A nanobody against the PrcB-like protein of Planifilum

The starting design is a 119-residue nanobody that lays its CDR3 loop along a strand of the target, the protease stability complex PrcB-like protein from Planifilum.

Target sequence: MEDKRREPAPFQLITRDEEKKLPSPVVRWIASAKAKRGTHLFTYDDRQYLLITAGVRPNPGYRLTLSQIRSGKQGWEIVVKESGPQPGKVYPQVLFVPYLLGEVRKTVKVIEEGTGKPFGADRDPDAPLQ

Starting nanobody: QVQLVESGGGLVQAGGTLKLSCAASGSISSFDLMAWYRQAPGKQRELVASIDIDGGTDYADSVKGRFTISKDNAENTLYLRMNSLKPEDTAVYYCKAELYGEHNDILYWGQGTQVTVSS

Here is the predicted structure of the unmutated complex.
Amino acid sequence: MEDKRREPAPFQLITRDEEKKLPSPVVRWIASAKAKRGTHLFTYDDRQYLLITAGVRPNPGYRLTLSQIRSGKQGWEIVVKESGPQPGKVYPQVLFVPYLLGEVRKTVKVIEEGTGKPFGADRDPDAPLQ
Amino acid sequence: QVQLVESGGGLVQAGGTLKLSCAASGSISSFDLMAWYRQAPGKQRELVASIDIDGGTDYADSVKGRFTISKDNAENTLYLRMNSLKPEDTAVYYCKAELYGEHNDILYWGQGTQVTVSS
Repeated sequence: MEDKRREPAPFQLITRDEEKKLPSPVVRWIASAKAKRGTHLFTYDDRQYLLITAGVRPNPGYRLTLSQIRSGKQGWEIVVKESGPQPGKVYPQVLFVPYLLGEVRKTVKVIEEGTGKPFGADRDPDAPLQ
Repeated sequence: QVQLVESGGGLVQAGGTLKLSCAASGSISSFDLMAWYRQAPGKQRELVASIDIDGGTDYADSVKGRFTISKDNAENTLYLRMNSLKPEDTAVYYCKAELYGEHNDILYWGQGTQVTVSS
């Protein structure tokens, strides 16, 4: 029986407070990539960062959440869910960028909850151009 | 809703100086990040300089040592002092403000001010 306490996590979320302390090149990469819907990888100083972004959304009714990190048939999967505005609810008209940032230590795939498709595989027709 | 309005652009000869201002319609003291971006004809909009809520600054390599970002919370204004201007600095300059959530950003943009540097 494998001792899972000794195996490194394949993906570890980086909090906003931790993000502020990242090296300047990583912070600049995040700033340049977060508006472009999909998944983005960046390697700096032998650490690999993964940015999962919904891109620019027209109001704060959008959410991007981490549903699950799981081991699948072809390796590790990060399952994410994007939720849209609730019907009948009114939202401020401000540009909103939902995203998740983390460090990856193994090869991972980012999967859309419900559909099973790679996140960001299809163009998002609601996304404004940045 | 906060509005951002840039001013101070214009035509200047190479080697010259300009100071850009970005006036906010509300308080800027709570923004997690404010920044100047620029977009030259036929190019993508690029970061020029940023300043965080604690006053920490960052600059694009192309402007380091020539440009200085600053803000005045009492006047609700972001500044960009541009020295030793070059023709390649010609662009529309945009003010940006950001509010950070745990897993999201709110973005505000100004409409831009033109800077033209003649040779």

Numbering is sequential along each chain and follows no antibody scheme. All structures and binding changes here are computed predictions, not measurements.

Binder H103, D105 and L107 form backbone hydrogen bonds with target Y99, V97 and L95, as neighbouring strands do. Binder I106 lies against target V94 and F96, and binder Y100 against target R16. Binder E98 and D105 form salt bridges with target K34, and D105 also pairs with R16. Each candidate is made from the best design so far, the incumbent.

1. With Y to F at position 100 and L to T at position 107, predicted affinity declines sharply relative to the starting design, which stays. The complex cannot be modelled reliably. Shortening L107 may cost its nonpolar contact with target V97, but neither substitution is tested alone.

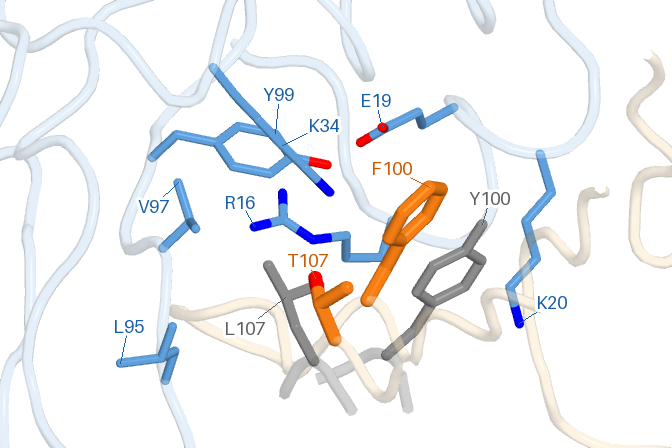
Y to F at position 100 and L to T at position 107, with old side chains gray, new ones orange, and target residues, including R16, L95 and V97, blue. Throughout, dashed lines are the polar contacts of just the one model drawn; a bond that most other predictions lack is treated as absent in the text.

2. The binder with D to Y at position 58 is a stronger predicted hit and becomes the incumbent. The CDR2 aspartate has no stable contact, whereas tyrosine rests against target R28. An aromatic ring suits arginine's flat guanidinium group, and probably adds a foothold outside CDR3.

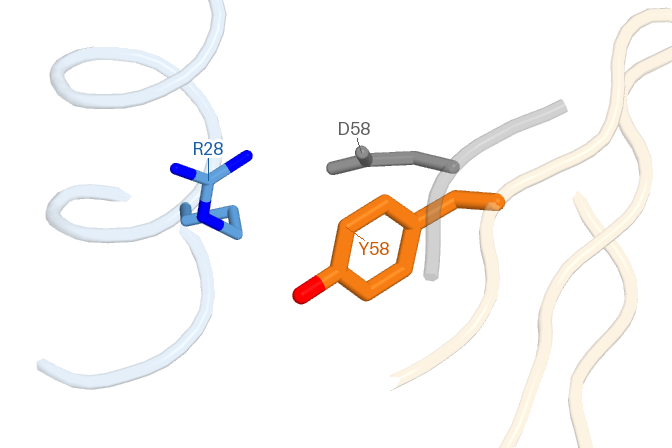
D to Y at position 58, with target R28.

3. Y to G at position 100 with D to S at position 105 produces tighter modelled binding, and both are kept. Serine preserves the backbone pairing with target V97 and trades the salt bridges for a hydrogen bond to target K34. Target R16, previously against the tyrosine, now bonds to the glycine backbone and forms a salt bridge with binder D32. This rearrangement may outweigh its lost bonds to binder G101 and N104.

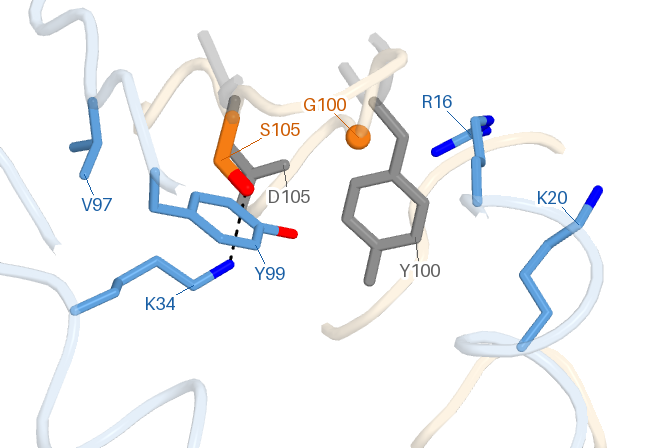
D to S at position 105 and Y to G at position 100, with target R16, K34 and V97.

4. Here H to Y at position 103 keeps predicted binding steady and is not adopted. Both residues pair with the backbone of target Y99 and lean on target L100, so either ring seems adequate.

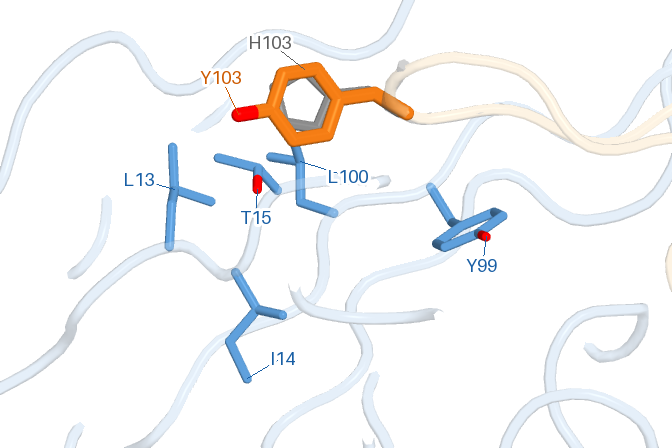
H to Y at position 103, with target Y99 and L100.

5. With G to L at position 100 and L to Y at position 107, computed affinity is on par with the incumbent, which stays. Leucine reaches target K20 and tyrosine adds target V56, while binder D32 switches from target R16 to K20. The extra contact brings no evident benefit.

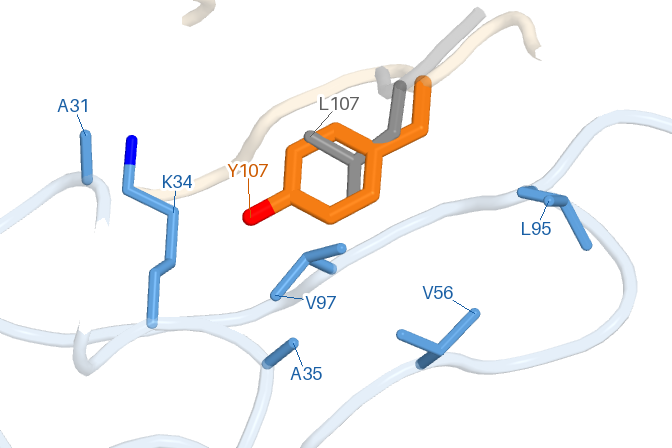
L to Y at position 107, with target V56, L95 and V97.

6. The candidate with Y to D at position 58 and H to M at position 103 is a weaker predicted hit and is dropped. Methionine retains histidine's contacts, and aspartate here still touches target R28. Losing the ring that helps in candidate 2 is the likelier cause, although methionine may contribute.

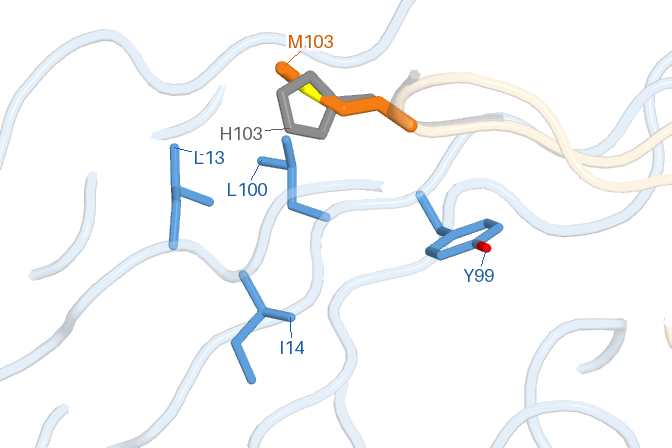
H to M at position 103, with target Y99 and L100.

7. S to N at position 105 produces far looser predicted binding than the incumbent, with no dependable placement on the target. Serine may fit particularly well beside target K34 and V97. Size alone is an incomplete explanation, since the starting design accommodates the similarly sized aspartate, perhaps helped by its charge.

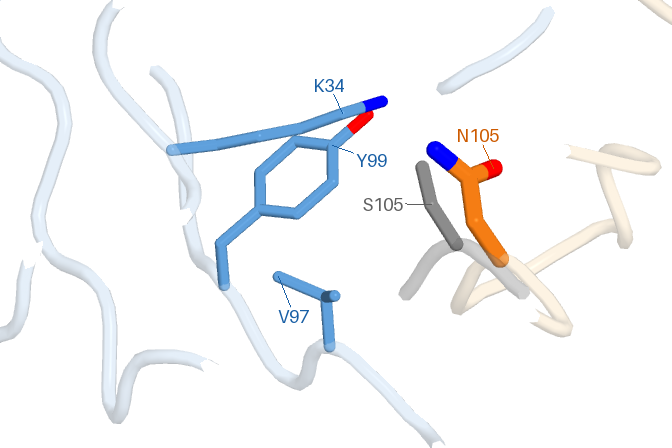
S to N at position 105, with target K34, V97 and Y99.

8. G to S at position 56 leaves modelled binding level and the incumbent in place. Glycine has no lasting contact and serine only grazes target S24, apparently too lightly to matter.

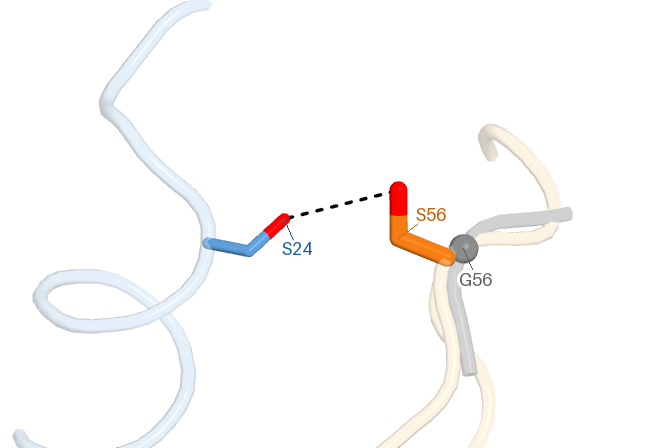
G to S at position 56, with target S24.

9. With G to R at position 100, predicted affinity matches that of the incumbent, so glycine stays. Arginine lies along target R16 and forms a salt bridge with target E19, but R16 loses its bonds to this position's backbone and to binder D32. The gains and losses plausibly cancel.

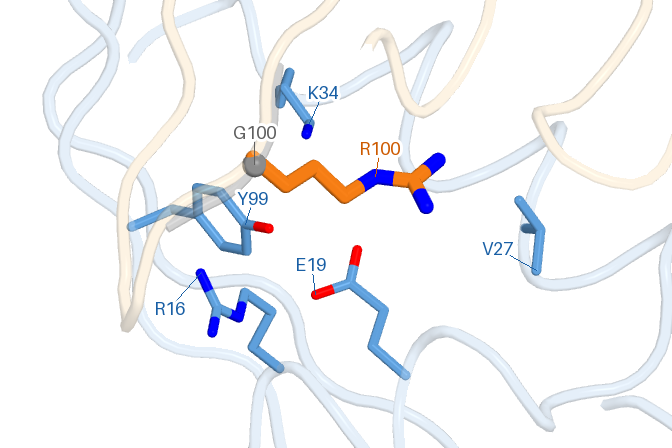
G to R at position 100, with target R16 and E19.

10. The binder with L to Y at position 33, G to S at position 56 and H to Y at position 103 is a stronger predicted hit, and all three carry forward. Y33 settles against target A31, which leucine only brushes. S56 hydrogen-bonds to target S24, and Y103 keeps histidine's contacts. The latter two substitutions are neutral alone, suggesting that the gain comes from Y33 or from the combination.

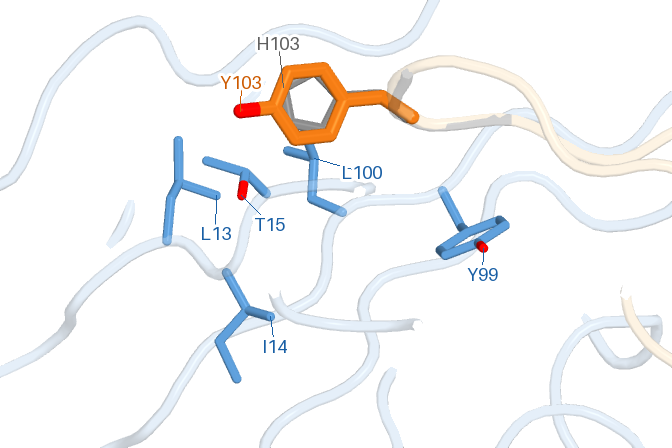
H to Y at position 103, with target L13, Y99 and L100.

11. E to S at position 98 with G to T at position 100 produces much looser computed binding and is discarded. No trustworthy complex emerges. Serine cannot reproduce glutamate's salt bridge with target K34, a plausible cause, though threonine might also disturb the loop near target R16.

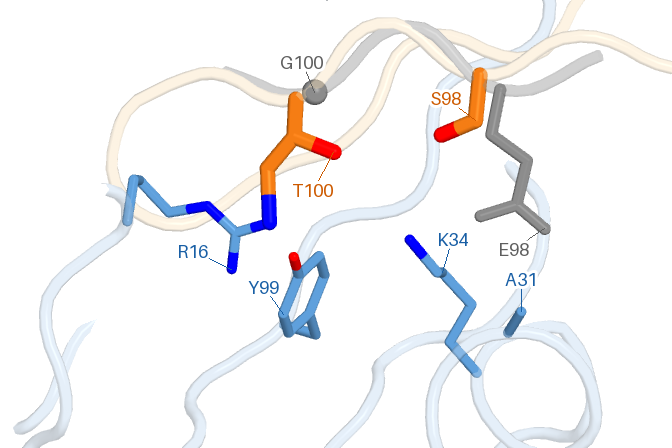
G to T at position 100 and E to S at position 98, with target R16, A31 and K34.

12. Here N to S at position 104 holds predicted binding steady, and asparagine is retained. Both residues sit against target F96, a contact that apparently does not need the amide.

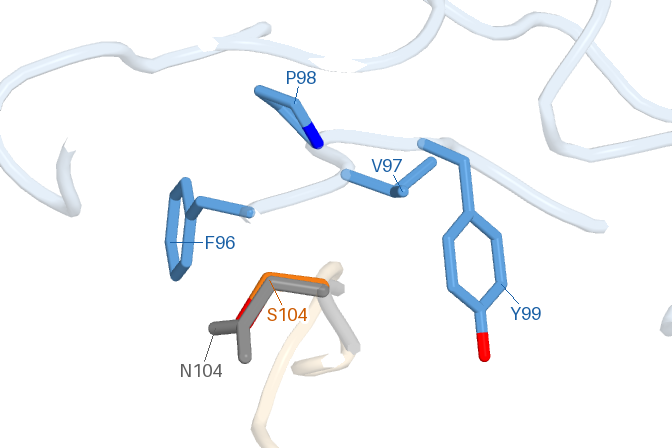
N to S at position 104, with target F96 and P98.

13. With E to Y at position 102, Y to W at position 103 and I to W at position 106, modelled affinity falls far below that of the incumbent. Position 102 stays peripheral, while W103 adds target L13 and I14, and W106 adds target P60 and V94. However, binder G100 loses its bond to target R16, and binder E98 its packing against target K34. The bulky rings may shift the loop, though the contacts hardly explain so large a fall.

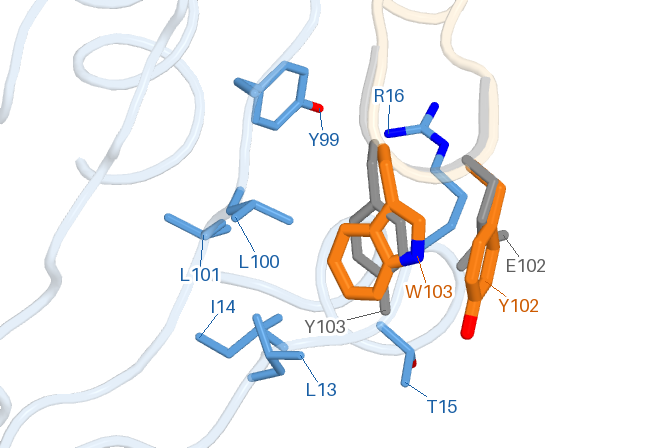
Y to W at position 103 and E to Y at position 102, with target L13, I14, R16 and L100.

14. The candidate with D to E at position 32, Y to Q at position 103 and N to L at position 104 is a far weaker predicted hit and is set aside. The original residues engage target R16, L100 and F96, respectively. With no reliable structure for the variant, the damage cannot be traced to any one substitution.

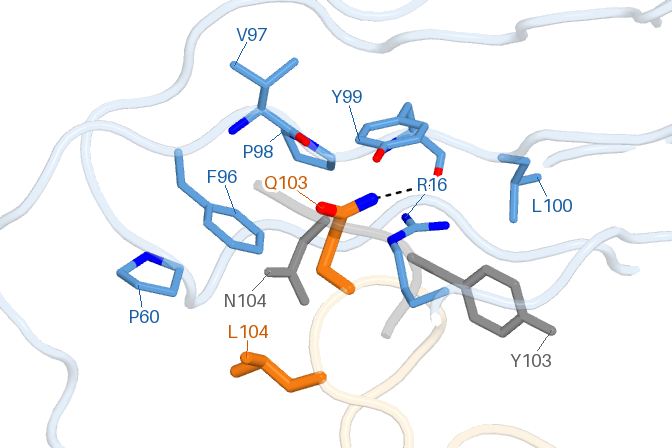
Y to Q at position 103 and N to L at position 104, with target F96, Y99 and L100.

15. I to L at position 106 produces looser predicted binding, so isoleucine stays. Leucine keeps target F96 and adds target V94, but neighbouring binder L107 loses its packing against target L95. Isoleucine's branching near the backbone favors an extended strand and may hold this segment in better alignment.

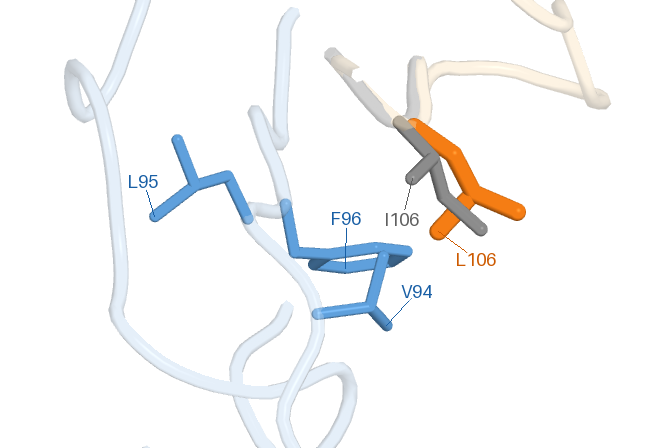
I to L at position 106, with target V94, L95 and F96.

16. Y to I at position 103 with N to M at position 104 greatly lowers computed binding, and neither is kept. The binder's placement becomes uncertain. Removing the ring beside target L100 may be responsible, as may the longer side chain beside target F96.

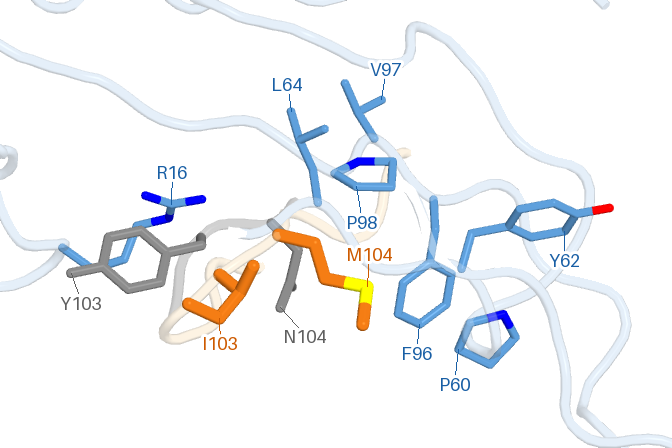
Y to I at position 103 and N to M at position 104, with target F96, V97 and P98.

17. With K to Y at position 96 and Y to V at position 103, predicted affinity drops steeply relative to the incumbent, and no convincing complex forms. In the incumbent, binder K96 only skims target A31, whereas Y103 engages target Y99 and L100. Losing that ring is again suspect, but the new bulk at 96 cannot be excluded.

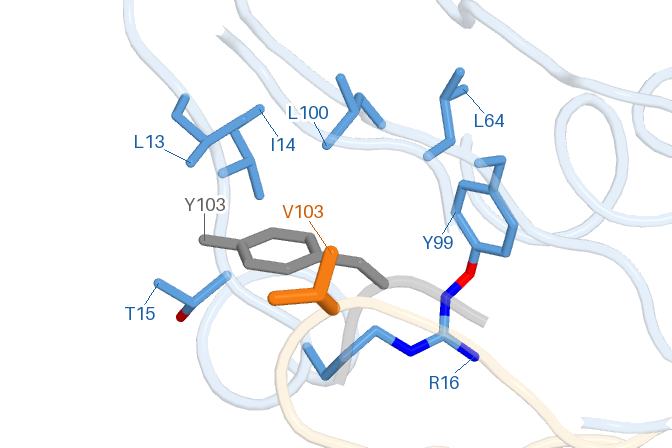
Y to V at position 103, with target Y99 and L100.

18. The binder with D to T at position 52 and I to R at position 53 is a stronger predicted hit and becomes the incumbent. Threonine exchanges a hydrogen bond to target S24 for contact with the nonpolar target V27, while binder Y33 and S56 newly engage target R28. R53 replaces a residue with no stable contact and brings like charge near target R16, which loses its bond to binder G100. A better fit against the helix may outweigh these costs.

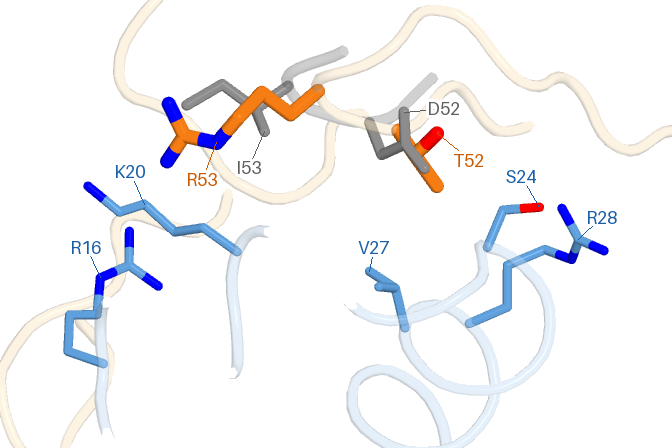
D to T at position 52 and I to R at position 53, with target R16, S24, V27 and R28.

Candidate 18 is the best design overall, with a confidently modelled interface and far better predicted binding than the start. It carries the new residues Y33, T52, R53, S56, Y58, G100, Y103 and S105.

Final sequence: QVQLVESGGGLVQAGGTLKLSCAASGSISSFDYMAWYRQAPGKQRELVASITRDGSTYYADSVKGRFTISKDNAENTLYLRMNSLKPEDTAVYYCKAELGGEYNSILYWGQGTQVTVSS

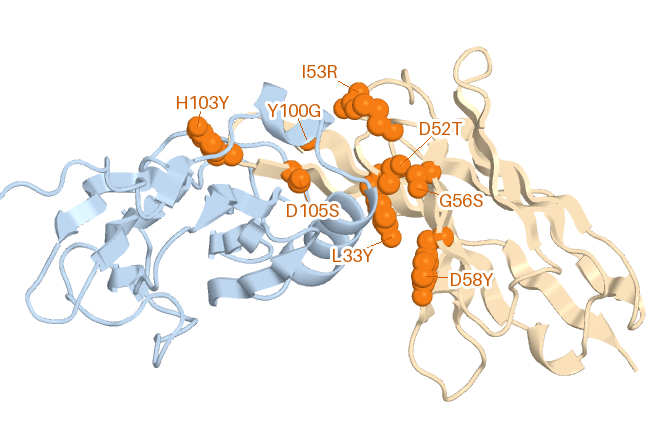
The final complex, with the target pale blue, the binder pale orange and side chains that differ from the start as orange spheres.

The predictions favor a binder whose positions 103, 105 and 107 pair with the target backbone at Y99, V97 and L95. Along this strand they favor tyrosine or histidine at 103, a small polar residue at 104, serine at 105, isoleucine at 106 and a sizeable hydrophobic residue at 107. Binder D32 and E98 supply acidic partners for target R16 and K34, while position 100 accepts glycine or arginine. Against the target helix bearing V27, R28 and A31, binder Y58 has the clearest individual support, and Y33, T52 and S56 appear in favorable combinations.

The predictions argue against asparagine at 105 and leucine at 106. Less directly, because the substitutions come in groups, they also disfavor losing the acid at 98 or the ring at 103, placing larger nonpolar residues at 104, and crowding CDR3 with tryptophans. Additional contact alone does not reliably improve predicted binding to this target.